Researcher: The target is an archease domain-containing protein from the Terrabacteria group.

Target sequence: MPETREILGFEEIEHTADWAYRVWGSNLEELFIRAAQGLYYLAGAKLGEGESIEREIEVRGIDAESLLVATLNELLHLHDQENLAVETLNILLFEPTRMEAKLSLKPVQEWIKDIKAATYHNIAIKPTEEGLEVTLVLDV

Starting minibinder: HLSDEEIKEMINEVFDEVYAEGHPDADLVYIYEKIKEHVEENGIEVEEEKLKKLVREVAYERQQ

All structures and binding effects here are computed, with none tested by experiment.

What does Lys52→Leu + Tyr60→Ile do in the binder's third helix?

Modeller: The pair is predicted to be very damaging. In the starting design, Lys52 lies against target Ile62 and hydrogen-bonds to its backbone, while Tyr60 meets target Thr119, Tyr120 and His121, hydrogen-bonding to the histidine. The variant has no reliable placement on the target, and either mutation could be responsible.

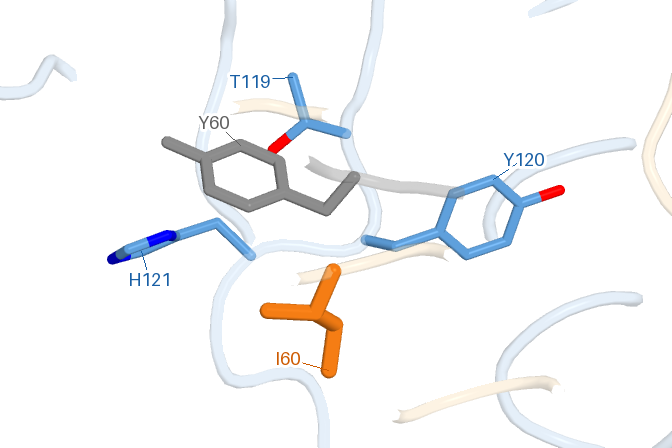
Tyr60→Ile beside target Thr119, Tyr120 and His121, with the old side chain gray, the new one orange and target residues blue. The close-ups each come from a single predicted structure, whose polar contacts are dashed; the text counts only contacts that most of the models share.

Researcher: What about Asp27→Glu, in a binder loop?

Modeller: It is predicted to be damaging, so the starting design remains the current lead. Both acids form a salt bridge with target Arg60. Glutamate is longer by a methylene group, but the contacts do not explain why it fares worse.

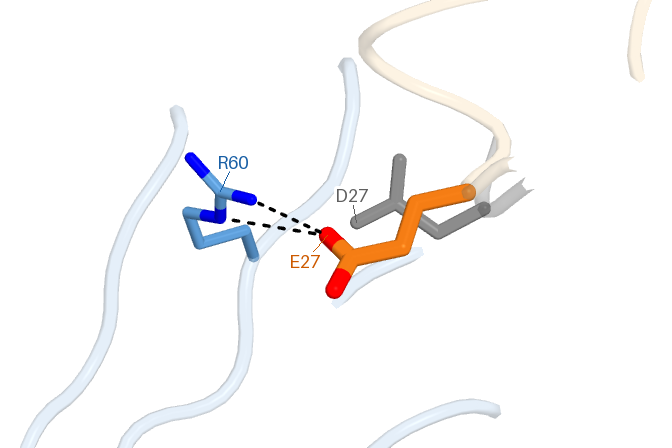
Asp27→Glu beside target Arg60.

Researcher: And Val29→Leu + Lys52→Ala, in the second and third helices?

Modeller: These are predicted to be advantageous, and both enter the current lead. Val29 touches target Arg60 and Gly61, whereas the longer leucine reaches Arg60 and Thr97. Ala52 stays against target Ile62 without lysine's hydrogen bond, and binder Arg56 gains a hydrogen bond to the backbone of target Ile123. The binder may sit more favorably, though neither mutation can be credited alone.

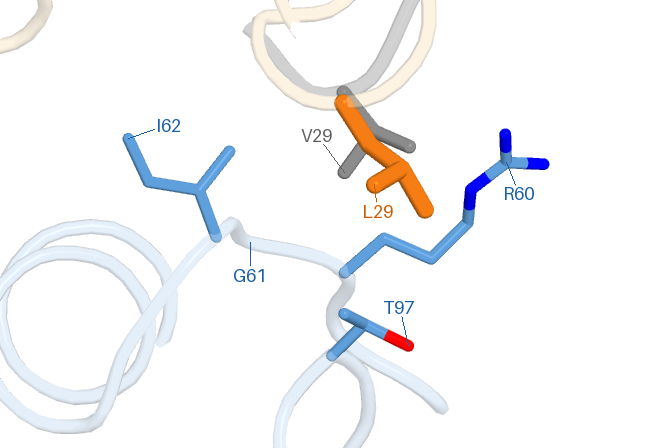
Val29→Leu among target Arg60, Gly61, Ile62 and Thr97.

Researcher: How does Tyr32→Phe fare in the second helix?

Modeller: It is predicted to be tolerated, with essentially no change, and is not carried forward. Either ring rests on target Ile62, suggesting that the hydroxyl adds little to this hydrophobic contact. Binder Arg56 also picks up a contact with target Ser66.

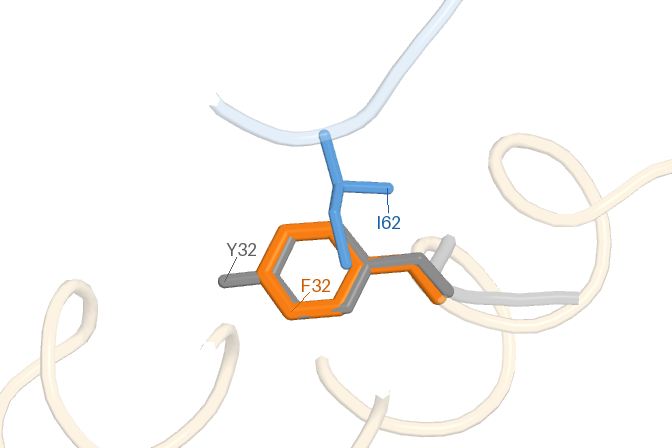
Tyr32→Phe next to target Ile62.

Researcher: What comes of Leu29→Tyr + Val55→Met + Arg56→Tyr?

Modeller: A severely damaging effect is predicted, with no convincing bound arrangement. In the current lead, Leu29 meets target Arg60 and Thr97, and Val55 meets target Ile62. Arg56, on the third helix, forms salt bridges with target Asp63 and Glu65 and lies against Tyr120 and Ile123. Tyrosine cannot supply that positive charge, a plausible cause, although the other mutations may contribute.

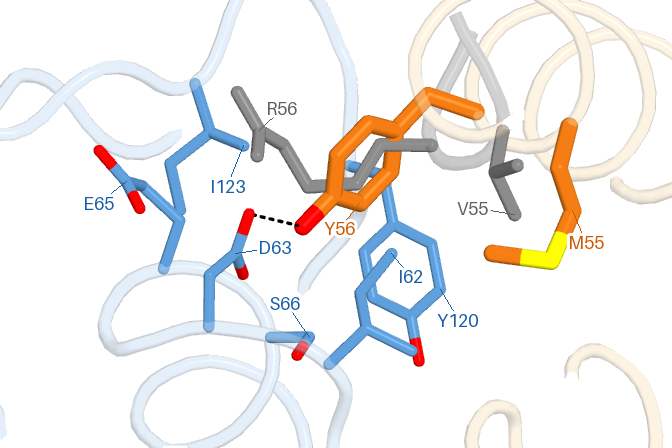
Arg56→Tyr + Val55→Met with target Ile62, Asp63, Glu65, Ser66, Tyr120 and Ile123.

Researcher: And Leu29→Tyr + Tyr32→Thr + Tyr60→Leu?

Modeller: This is also predicted to be very damaging. It enlarges the side chain facing target Arg60 and Thr97, and removes the rings that cover target Ile62, Thr119 and His121. Lost aromatic packing may matter, but the binder's position is too uncertain to assign new contacts.

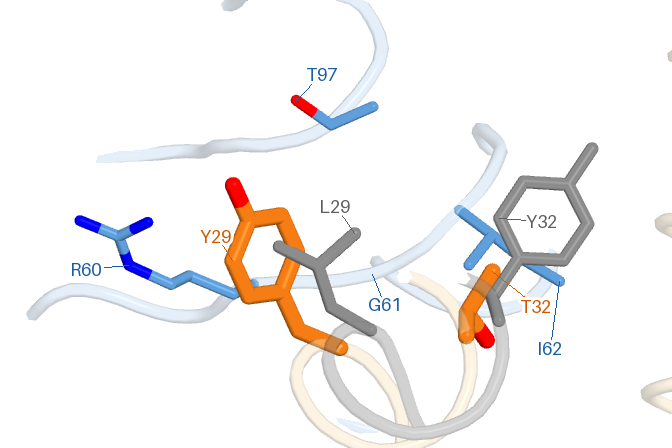
Leu29→Tyr + Tyr32→Thr near target Arg60, Gly61, Ile62 and Thr97.

Researcher: What happens with Asp27→Trp + Ala59→Val?

Modeller: Together they are predicted to be highly damaging. Asp27 pairs with target Arg60, and Ala59, on the third helix, sits against target Tyr120; neither replacement keeps a consistent contact. Binder Leu29 also loses target Thr97, and binder Arg56 loses target Tyr120. The added bulk at either position may push the interface out of register.

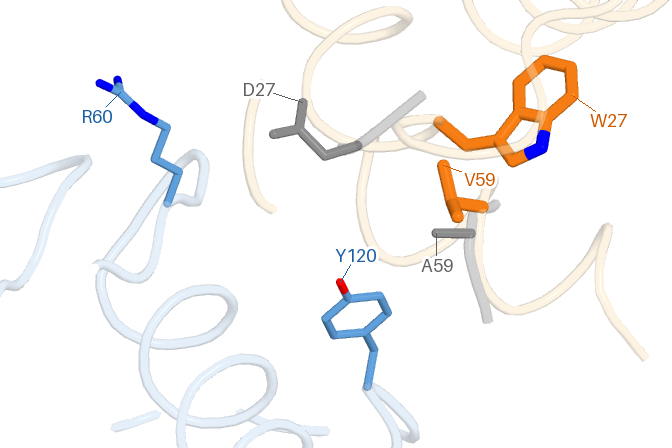
Ala59→Val + Asp27→Trp with target Arg60 and Tyr120.

Researcher: How about Leu29→Tyr + Val55→Leu?

Modeller: The prediction is strongly damaging. Tyr29 still touches target Arg60 and Thr97, and Leu55 still touches target Ile62. Both side chains are larger, but their unchanged partners leave the decline unexplained.

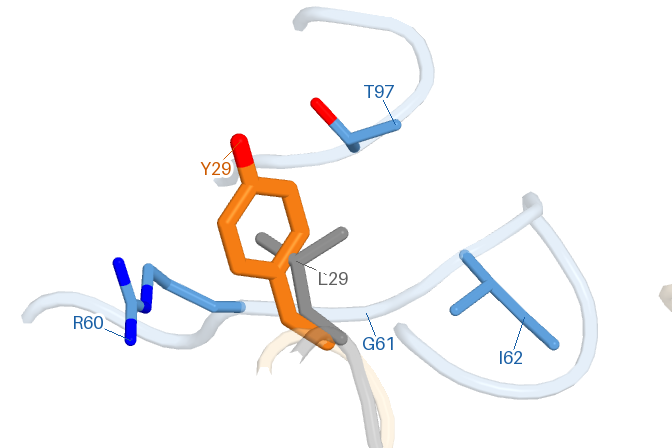
Leu29→Tyr beside target Arg60, Gly61, Ile62 and Thr97.

Researcher: What does Arg56→Met do by itself?

Modeller: It is predicted to be severely damaging, leaving no dependable model of the complex. Methionine is long and flexible, but it can neither form salt bridges with target Asp63 and Glu65 nor donate a side-chain hydrogen bond to the backbone of target Ile123. Since this mutation stands alone, it points to arginine's charged tip as an anchor.

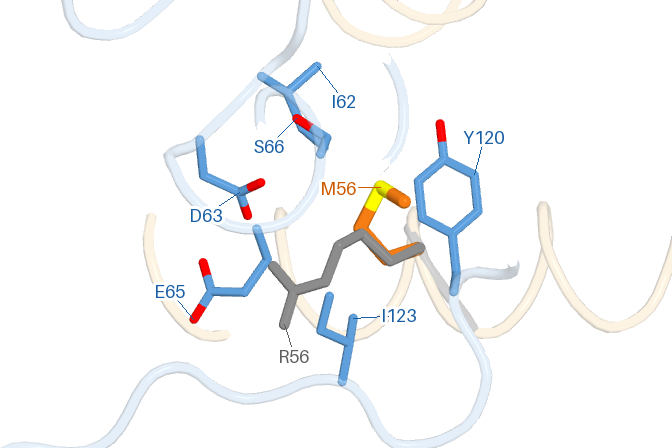
Arg56→Met, laid onto the current lead's pose, with target Ile62, Asp63, Glu65, Ser66, Tyr120 and Ile123.

Researcher: And Leu29→Tyr + Tyr32→Phe + Tyr60→Ser?

Modeller: That combination is predicted to be very damaging. Tyr29 keeps target Arg60 but loses Thr97, while Phe32 stays on target Ile62. Ser60 touches target Tyr120 in place of the tyrosine's partners, Thr119 and His121. Because Tyr32→Phe is tolerated alone, the other mutations are likelier causes.

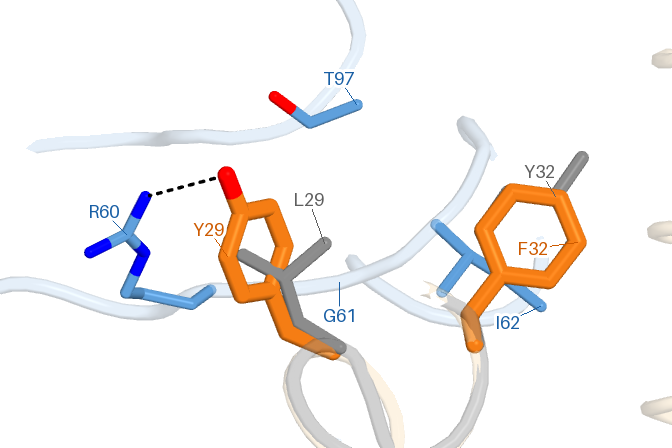
Leu29→Tyr + Tyr32→Phe among target Arg60, Gly61, Ile62 and Thr97.

Researcher: What is the effect of Leu29→Phe + Arg56→Leu + Ala59→Val?

Modeller: It is predicted to be highly damaging, and the binder finds no trustworthy position. The original residues face target Arg60, the acidic Asp63 and Glu65, and Tyr120, respectively. Leucine, like methionine, offers those acids no charge, which could be enough to explain the result.

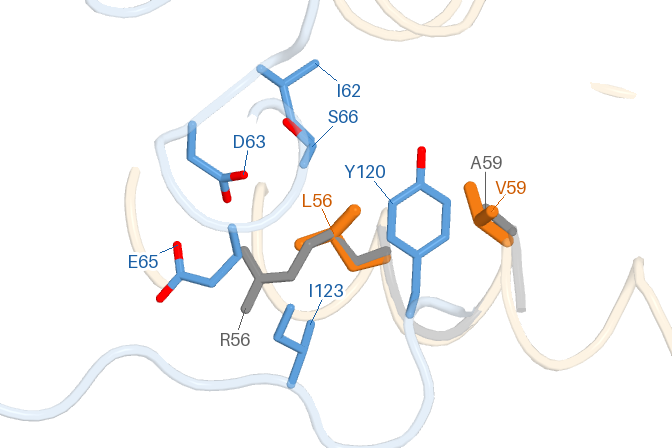
Arg56→Leu + Ala59→Val, laid onto the current lead's pose, near target Ile62, Asp63, Glu65 and Tyr120.

Researcher: What about Tyr60→Thr alone?

Modeller: This mutation is predicted to be severely damaging. Tyrosine spans Thr119 and His121 in a target loop, and with threonine no credible bound arrangement emerges. A short, branched side chain probably lacks the reach and broad surface that the ring provides.

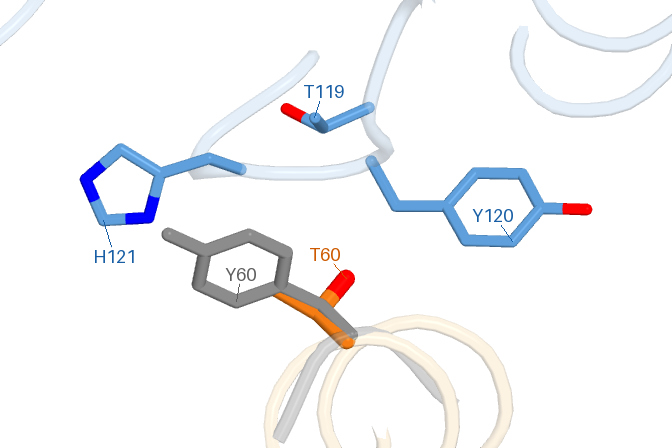
Tyr60→Thr, laid onto the current lead's pose, beside target Thr119, Tyr120 and His121.

Researcher: And Ala52→Pro?

Modeller: Proline is predicted to be advantageous and joins the current lead. Alanine touches only target Ile62, whereas proline reaches Asp63 as well. Proline often disrupts helices because it lacks a backbone amide hydrogen, but here its compact ring may fit the target loop well enough to outweigh any such cost.

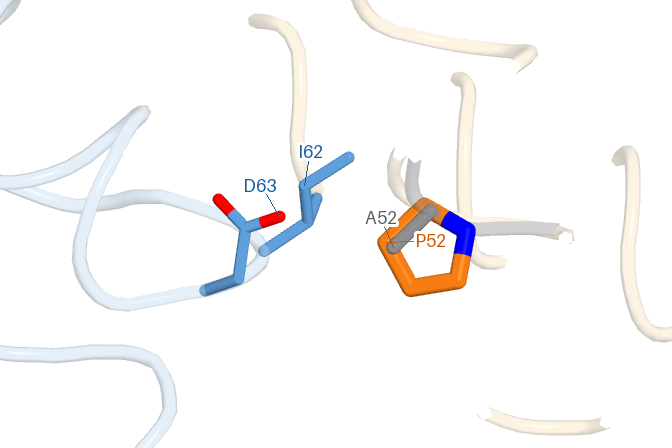
Ala52→Pro next to target Ile62 and Asp63.

Researcher: How does Leu29→Val + Tyr32→Phe + Val55→Ala compare?

Modeller: The set is predicted to be advantageous, so all three are carried forward. Val29 returns to target Arg60 and Gly61, giving up Thr97. Phe32 keeps the contact with target Ile62, which Ala55 now only grazes, and binder Asp27 loses its salt bridge to target Arg60. Smaller side chains might let the helices settle better, but the contacts offer no clear explanation, and no single mutation can take the credit.

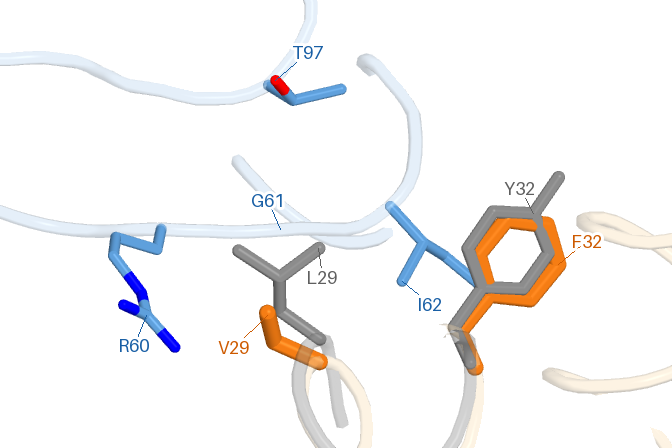
Leu29→Val + Tyr32→Phe with target Arg60, Gly61, Ile62 and Thr97.

Researcher: What follows from Phe32→Leu + Arg56→Ile + Tyr60→Asp?

Modeller: They are predicted to be very damaging, with no reliable placement. The variant removes the rings facing target Ile62, Thr119 and His121, along with the arginine that pairs with target Asp63 and Glu65. It also makes the binder more negative near those acids, which may compound the loss.

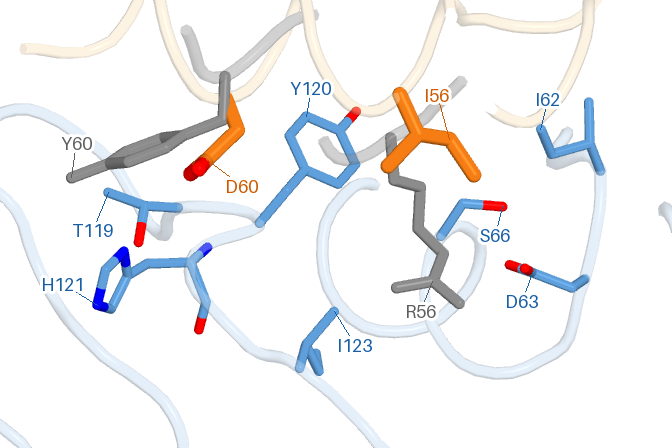
Arg56→Ile + Tyr60→Asp near target Asp63, Thr119, Tyr120, His121 and Ile123.

Researcher: And Phe32→Ile + Pro52→Tyr + Tyr60→Glu?

Modeller: Again the prediction is strongly damaging. Phe32 and Pro52 both meet target Ile62 in the current lead, and Tyr60 covers target Thr119 and His121. With all three replaced, the bound position is uncertain, suggesting that binder Arg56 needs the surrounding packing to hold the interface.

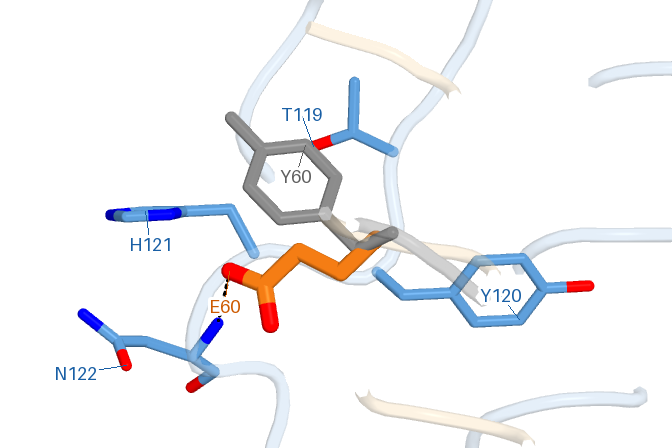
Tyr60→Glu beside target Thr119, Tyr120, His121 and Asn122.

Researcher: What does Asp25→Leu + His38→Lys + Arg56→Lys do?

Modeller: It is predicted to be highly damaging. Binder positions 25, in a loop, and 38, in the second helix, make no lasting target contact before or after. Lys56 keeps the salt bridge to target Asp63 but loses the one to Glu65, the Ser66 contact and the hydrogen bond to Ile123. Lysine's amine seems unable to span the partners of arginine's broad guanidinium group, though indirect effects of the other mutations remain possible.

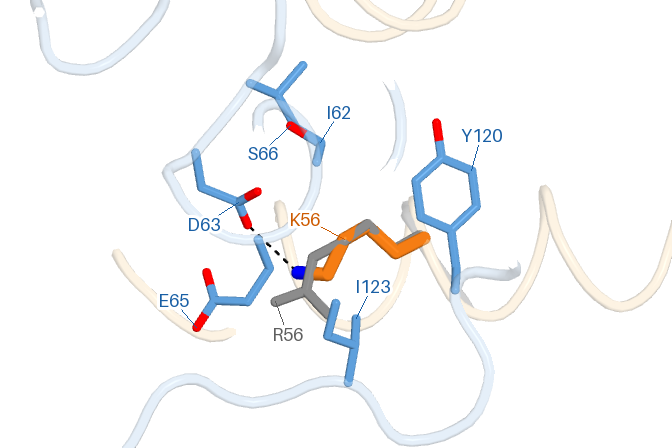
Arg56→Lys among target Ile62, Asp63, Glu65, Ser66, Tyr120 and Ile123.

Researcher: How about Val29→Phe + Arg56→Lys + Tyr60→Ile?

Modeller: This variant is predicted to be severely damaging and yields no convincing complex. It adds bulk where valine meets target Arg60 and Gly61, replaces the arginine at target Asp63 and Glu65, and removes the ring from target Thr119 and His121. Any of these could contribute.

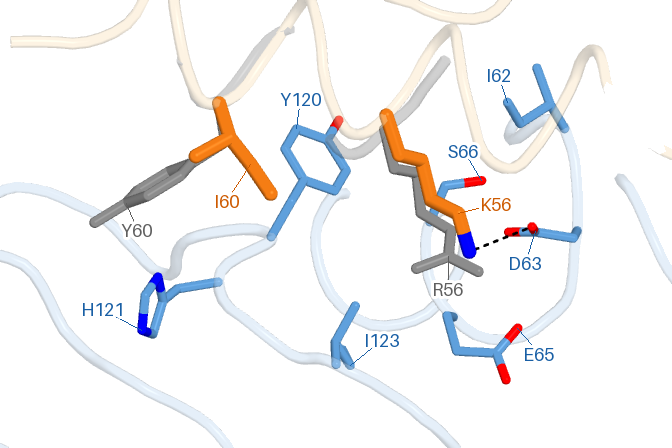
Arg56→Lys + Tyr60→Ile near target Asp63, Glu65, Tyr120, His121 and Ile123.

Researcher: Which design is best overall?

Modeller: The one carrying Tyr32→Phe + Lys52→Pro + Val55→Ala relative to the start. It is predicted to be far better than the starting design, and its interface is modelled with confidence.

Final sequence: HLSDEEIKEMINEVFDEVYAEGHPDADLVYIFEKIKEHVEENGIEVEEEKLPKLAREVAYERQQ

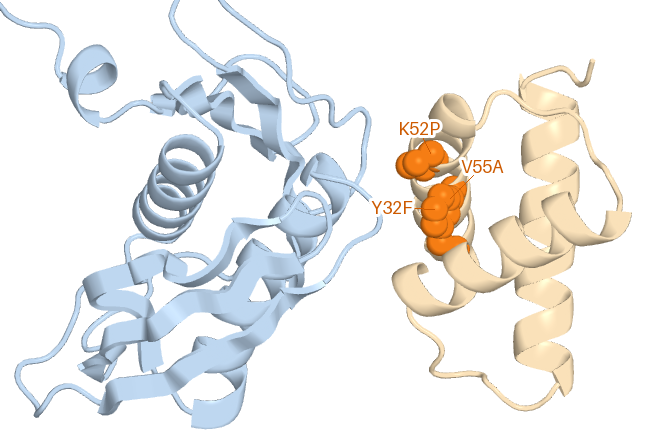
The whole final complex, with the target pale blue, the binder pale orange and side chains that differ from the start as orange spheres.

Researcher: What does this target want from a binder?

Modeller: Most clearly, the predictions favor arginine at binder position 56, pairing with target Asp63 and Glu65 and hydrogen-bonding to the Ile123 backbone, and tyrosine at position 60, against target Thr119 and His121.

They also favor hydrophobic packing around target Ile62, supplied by binder Leu28, an aromatic ring at 32 and proline at 52. Small side chains complete the surface: valine at 29 against target Arg60 and Gly61, alanine at 55, and alanine at 59, which shares target Tyr120 with Leu28.

The predictions disfavor every replacement tried for binder Arg56 or Tyr60. Aromatic residues at 29 and added bulk at 55 or 59 also look worth avoiding, although that evidence comes only from combined mutations. Binder Asp27 is best left in place, even though its salt bridge appears dispensable.